Client: The target is a nucleotidyltransferase domain-containing protein: MGTWETIRKIYEKKREEREELRRRMIRKVLKALDRLSENVEFEEAVIFGSIVKPFCFTELSDVDVAFKGLERDKLFYAAAFLSDEIGRDVDVVELESIRFADRITREGLRWRRGSSC

My starting antibody Fv, numbered sequentially along each chain, is: VH: QVQLVQSGAEVKKPGASVKVSCKASGYTFTDYSIHWVRQAPGQGLEWMGTIRPDTGRTNYAQKFQGRVSMTRDTSTSTVYMELSSLRYEDTAVYYCARLNPNPVKPGKNNSLGALEYWGQGTLVTVSS VL: QSVLTQPASVSGSPGQSITISCTGTSSVDIDLMLISWYQQHPGKAPKLMIYENSKRPSGVSSRFSGSKSGNTASLTISGLQAEDEADYYCFSLAQKRTYVFGGGTKLTVL

This is the structural model for those sequences.
Amino acid sequence: MGTWETIRKIYEKKREEREELRRRMIRKVLKALDRLSENVEFEEAVIFGSIVKPFCFTELSDVDVAFKGLERDKLFYAAAFLSDEIGRDVDVVELESIRFADRITREGLRWRRGSSC
Amino acid sequence: QVQLVQSGAEVKKPGASVKVSCKASGYTFTDYSIHWVRQAPGQGLEWMGTIRPDTGRTNYAQKFQGRVSMTRDTSTSTVYMELSSLRYEDTAVYYCARLNPNPVKPGKNNSLGALEYWGQGTLVTVSS
Amino acid sequence: QSVLTQPASVSGSPGQSITISCTGTSSVDIDLMLISWYQQHPGKAPKLMIYENSKRPSGVSSRFSGSKSGNTASLTISGLQAEDEADYYCFSLAQKRTYVFGGGTKLTVL
């Protein structure tokens, strides 16, 4: 009932609002990847970084996505497509070209290829 | 049948603003980004920016930040480009163009990242 | 200054083949880009000739071809005709959702 309890309630509310943002953004990214897959071919995509870490994603955070099997000359297209779909910056890397691919795959959220249309 | 029809030529004084419209037809307006490209007399093509009609999200070339505003009206399938604080060097033909990123049925990704459809162009002359 | 560099002009005789280059500057990696090419006749809107580096839209003559090798994209026009005299531009999406045109190349058919 004191000032400390009021401050704690504000902090807890903001923390939960950030988690709701993070979960909504994950759903947006997965849907955006489904739509991207209608335009380009790739074997896998893994969402990683702060967006897959509870309570670490904010209104200012970028989204990180790693691809396997995406042609190199489509990297900027994929980043722009996803960014336009979800309304924030998306950084894209090739799983084949990075040293920590196993860690990203293990710790990230894997997009699964839906039915090929 | 895809068409982009732009508003007519404009003559403006330095310091004024101009608003050019681009009405889209023959496709689902909210599925494709519209880009604005200008060309001064005797010069090359210059990308100005883009608007996504479903969200209204824009991205502008750094050169035009602070002077350009792109908006849309989904009820009329129309995009607008407004350029303020006009200078003599803003005399140009202004084009709208549709970027092709729309998904097609499997195996029919024909024009990724291309400006396939263009408006007829709008001449804006800045003269005192 | 565009980050995509084209020669200012090229020329050729009817029936010859010519190539127009589009090269990334030191900070631009064309290997990560999909290049499209546009033809523009005086007083007209640009027309898409090549997309995705080498694909031709329907209705574009097979005399036009595109390729990309290293940090250079190329538009090749074989069997030059008088109507090919025009300005030609390369275009691509670059980093951070920005788009760029090359500086343009004036093709003269002698």

Consultant: Every structure and outcome here is a computational prediction, unconfirmed by experiment.

Client: I'm worried VH P106L with VL Q95E might wreck binding. Should I be?

Consultant: Yes, binding is predicted to worsen against the starting design, our reference. VH L106 gains contact with target E38, but VL E95 loses the glutamine's contact with target F76. Either mutation could be responsible.

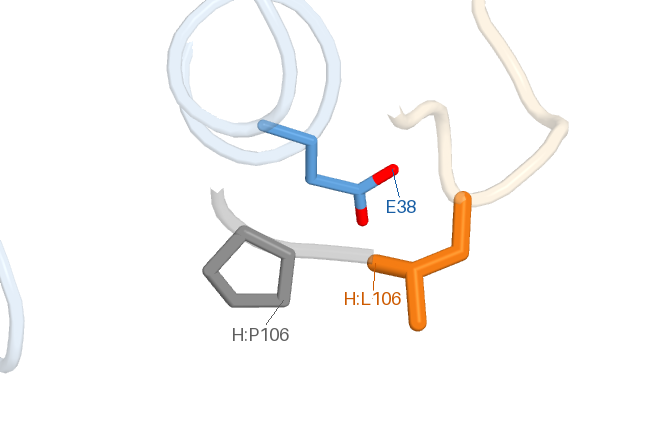
VH P106L near target E38, old binder overlaid on the new pose, with the old side chain gray, the new orange and target residues blue. The close-ups each come from a single predicted structure, whose polar contacts are dashed; the text goes by what most predictions agree on, which may be fewer bonds.

Client: Do VH L112W and VL L32V make the binder stick better?

Consultant: No, predicted binding weakens. The tryptophan keeps target K74 and Y77 and adds N39 and V40, while the valine still rests against target R72 and F76. These contacts don't explain the decline.

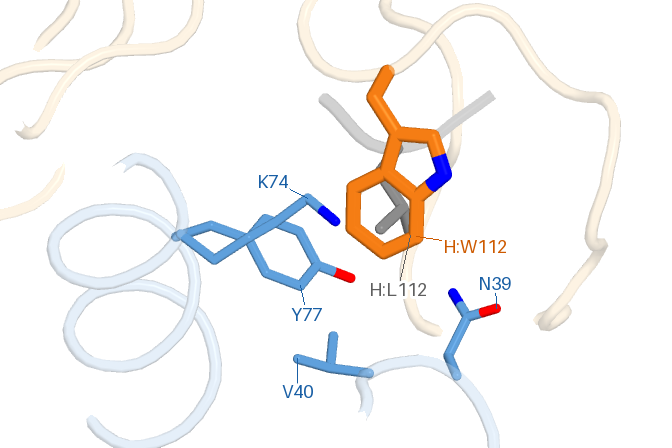
VH L112W with target N39, V40, K74 and Y77.

Client: How do VH P106L and VL K96G affect the thermodynamic favourability of binding?

Consultant: It is predicted to fall. The leucine again reaches target E38, and VL position 96 has no stable contact before or after. Losing proline and adding glycine may loosen the loops.

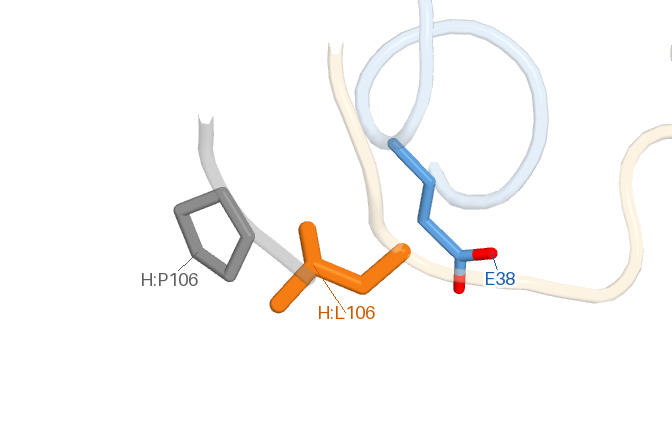
VH P106L beside target E38, old binder overlaid on the new pose.

Client: Should I worry about VH P103E with VH P106E?

Consultant: No, modelled binding is about the same. VH P103's contact with target N39 disappears and neither glutamate finds a lasting partner, suggesting that contact is dispensable.

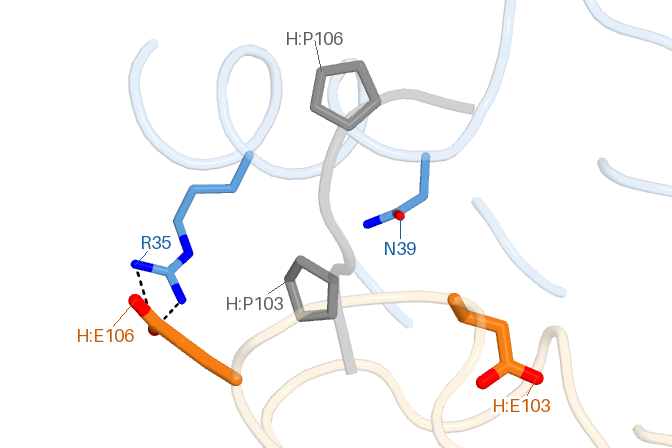
VH P103E and P106E with target R35 and N39, old binder overlaid on the new pose.

Client: Does VH R52P with VL L34F improve binding?

Consultant: No, predicted binding is far worse, and the candidate cannot be placed reliably. In the reference, VH R52 hydrogen-bonds to target D84's backbone and forms a salt bridge with E85, while VL L34 lies against target D73 and K74. Proline cannot make those bonds, and phenylalanine may fit poorly.

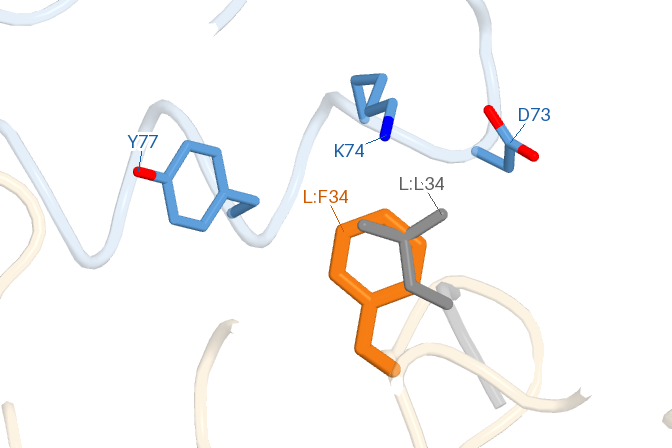
VL L34F with target D73, K74 and Y77.

Client: What happens to favourability with VH P103L and VH P106K?

Consultant: It is essentially unaffected in the prediction. The leucine gives up target N39 and only grazes R35, F81 and E85. The lysine meets target E38, adding a backbone hydrogen bond, without net benefit.

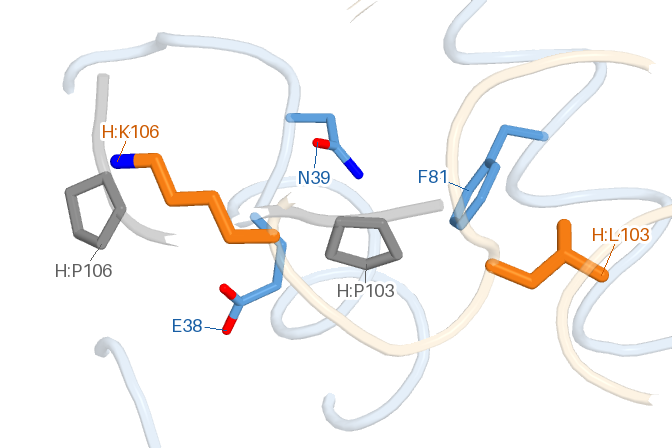
VH P103L and P106K with target E38, N39 and F81, old binder overlaid on the new pose.

Client: Could VH P103I with VL L32Q wreck binding?

Consultant: Yes, a large loss is predicted, with no dependable binding geometry. VH P103 originally touches target N39, and VL L32 touches target R72 and F76. Polar glutamine may suit that aromatic neighbour poorly, though its effect isn't isolated.

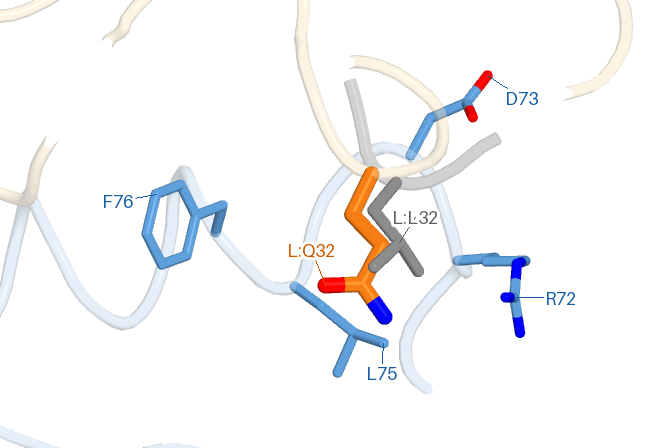
VL L32Q with target R72, D73, L75 and F76.

Client: Do VH R52Y and VL R97L tighten binding?

Consultant: No, it is expected to weaken. The tyrosine still touches target D84 and the leucine target A80, but the salt bridges to E85 and D84 vanish. VL L93 also loses target A80. This acidic patch seems to prefer positive partners.

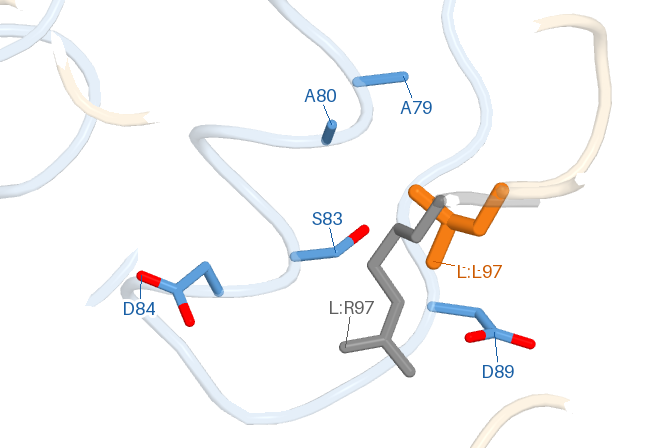
VL R97L with target A79, A80, S83, D84 and D89.

Client: How does favourability respond to VH R57H with VL L34P?

Consultant: It drops sharply in the prediction, leaving the new contacts uncertain. Histidine might lose the arginine's reach to target G87, and proline might distort the loop beside target D73 and K74.

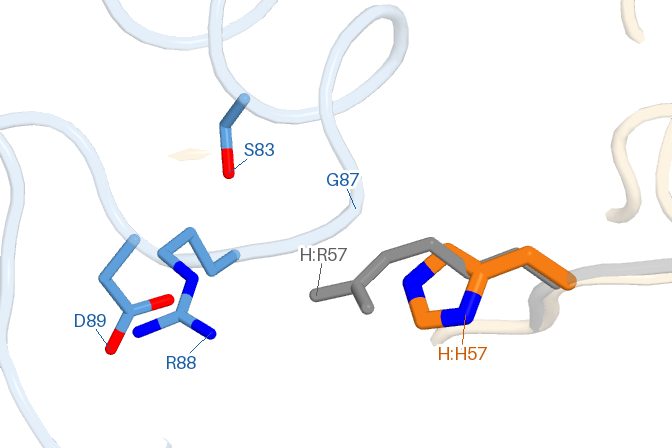
VH R57H with target S83, G87, R88 and D89, overlaid on the reference pose.

Client: Is VH R52H with VL E52D cause for concern?

Consultant: Yes, computed binding is much worse, with no trustworthy placement. VL E52 only brushes target K74, whereas VH R52 bonds with target D84 and E85. Shorter, mostly neutral histidine probably substitutes poorly, though either mutation may contribute.

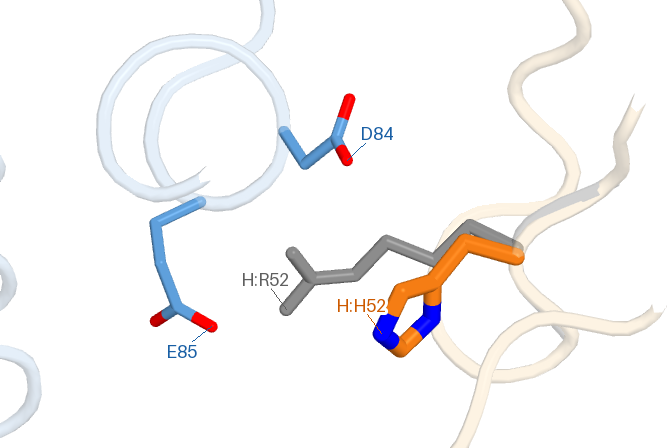
VH R52H with target D84 and E85, overlaid on the reference pose.

Client: Does a candidate with VL L32W and VL L34R stick better?

Consultant: No, it is predicted to bind far worse, and its position is unresolved. The leucines cover target R72, D73, K74 and F76. Tryptophan may be too bulky there, or arginine unwelcome beside positive K74.

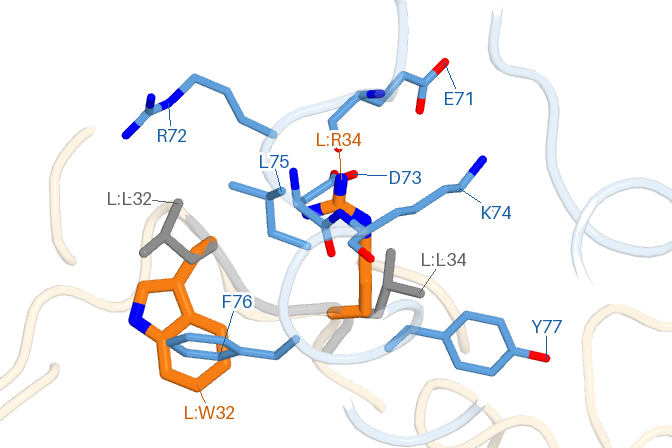
VL L32W and L34R with target E71 through Y77, overlaid on the reference pose.

Client: How is favourability affected by VH P103F with VL Q95E?

Consultant: It is predicted to decline. The phenylalanine trades target N39 for F81, and VH P106 picks up target E38, but VL E95 again loses target F76. That recurrence suggests glutamine is preferable, without proving it.

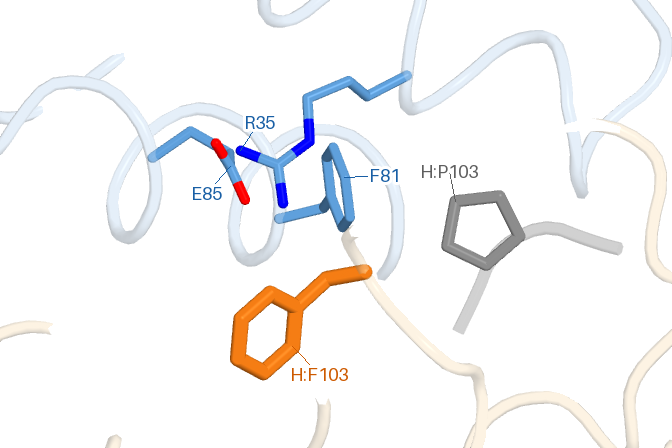
VH P103F with target R35, F81 and E85, old binder overlaid on the new pose.

Client: I'm worried VH P101L with VL L32Y might harm binding. Should I be?

Consultant: No, it is predicted to enhance it, and this candidate becomes the reference. Where proline skims target N39 and Y77, VH L101 settles against Y77 with a backbone hydrogen bond, possibly helped by a freer backbone. VL Y32 keeps target R72 and F76, adds L75, and hydrogen-bonds to E94 and, backbone to backbone, F76. VH P103 also gains a backbone bond with target N39, and VL D31 packs against target R72. The mutations' contributions cannot be separated.

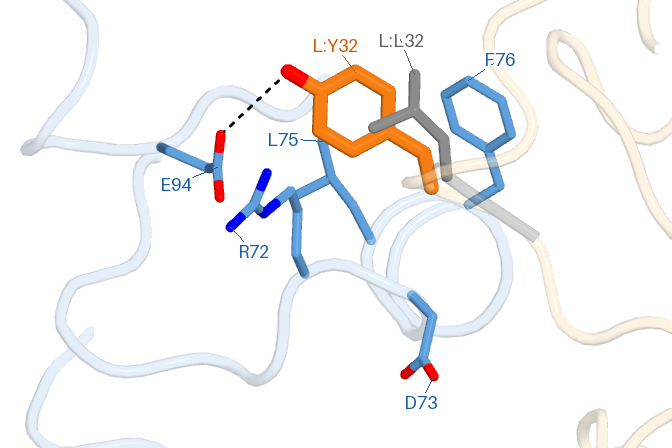
VL L32Y with target R72, D73, L75, F76 and E94.

Client: Do VL L34F and VL E52R improve on that reference?

Consultant: No, predicted binding deteriorates greatly, with no reliable arrangement. Phenylalanine may crowd the leucine's place against target D73 and K74, while arginine puts positive charge where glutamate lightly touches K74.

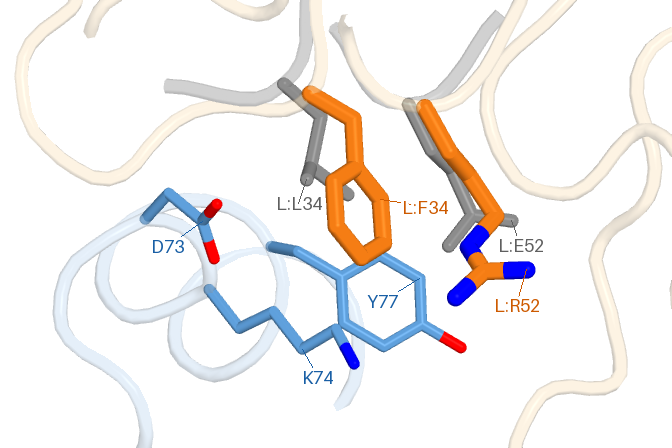
VL L34F and E52R with target D73, K74 and Y77, overlaid on the reference pose.

Client: What do VL Y32F and VL L93I do to favourability?

Consultant: It is predicted to rise, so both join the reference. Phenylalanine loses the bond to target E94 but keeps R72, L75 and F76. Isoleucine retains target A80 and adds Y77. Elsewhere, VH L101 gains target F81 and D84, and VH N102 bonds to target E85, while the recent gains at VH P103 and VL D31 disappear. Better hydrophobic packing plausibly outweighs those losses.

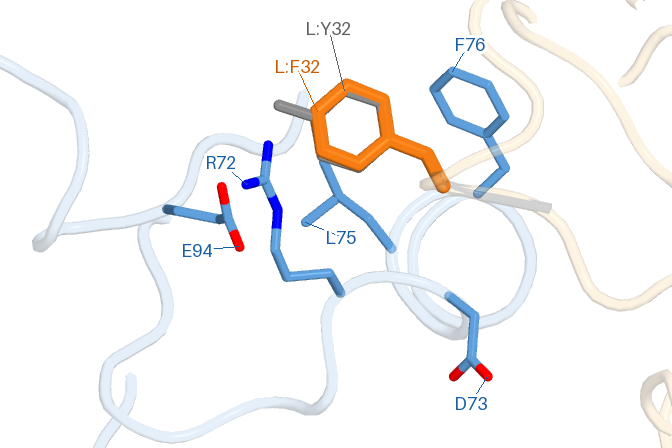
VL Y32F with target R72, D73, L75, F76 and E94.

Client: Might VH D31S with VH G113D damage binding?

Consultant: Yes, severely, according to the prediction. VH position 31 has no persistent contact either way. VH D113 presses on target Y77, which glycine hardly touches, so added bulk and charge may disturb the fit. Despite gains elsewhere, VH P106 loses target E38, and backbone bonds from VH G107 to target N39 and VL F32 to target F76 break.

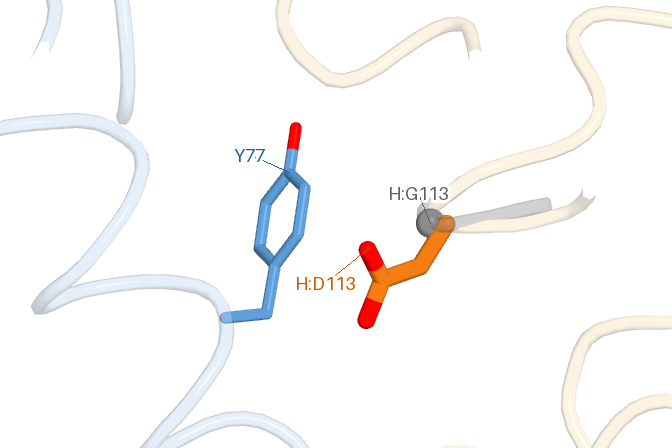
VH G113D with target Y77.

Client: Do VL D31S and VL F32Y make it stick better?

Consultant: No, predicted binding stays roughly level, so the reference stands. Serine replaces the salt bridge to target R72 with packing and keeps the backbone bond to D73. Tyrosine matches phenylalanine's contacts, and VL M33 gains a backbone bond to target D73.

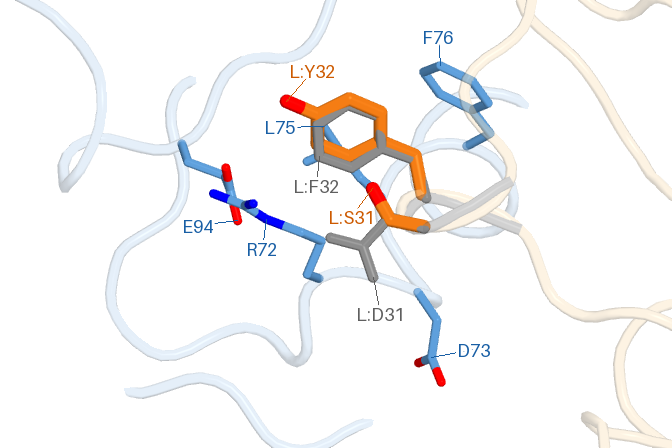
VL F32Y and D31S with target R72, D73, L75, F76 and E94.

Client: Which design comes out best overall?

Consultant: The one carrying VH P101L, VL L32F and VL L93I. It is predicted to bind better than the start, with moderate confidence in its interface: VH: QVQLVQSGAEVKKPGASVKVSCKASGYTFTDYSIHWVRQAPGQGLEWMGTIRPDTGRTNYAQKFQGRVSMTRDTSTSTVYMELSSLRYEDTAVYYCARLNLNPVKPGKNNSLGALEYWGQGTLVTVSS VL: QSVLTQPASVSGSPGQSITISCTGTSSVDIDFMLISWYQQHPGKAPKLMIYENSKRPSGVSSRFSGSKSGNTASLTISGLQAEDEADYYCFSIAQKRTYVFGGGTKLTVL

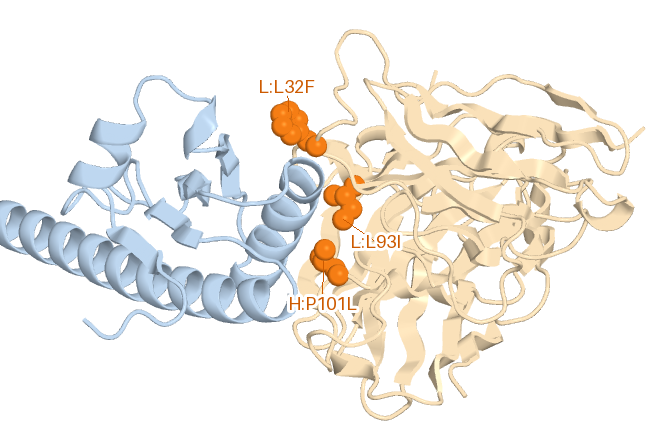
The final complex, target pale blue and binder pale orange, with mutated side chains as orange spheres.

Client: What does this target want from a binder?

Consultant: The predictions favour hydrophobic cover along the target helix from L75 to F81: leucine at VH 101 and VH 112, isoleucine at VL 93, and phenylalanine or tyrosine at VL 32. Around it, they favour glutamine at VL 95 against target F76, and arginines at VH 52 and VL 97 facing the target's acidic D84, E85 and D89. VH 103 and 106 tolerate some changes, but extra contacts there need not help.

They argue against replacing VH R52 or VL L34, and against aspartate at VH 113, leucine at VH 106 or glutamate at VL 95. Because the mutations come in pairs, each single-position preference remains an inference.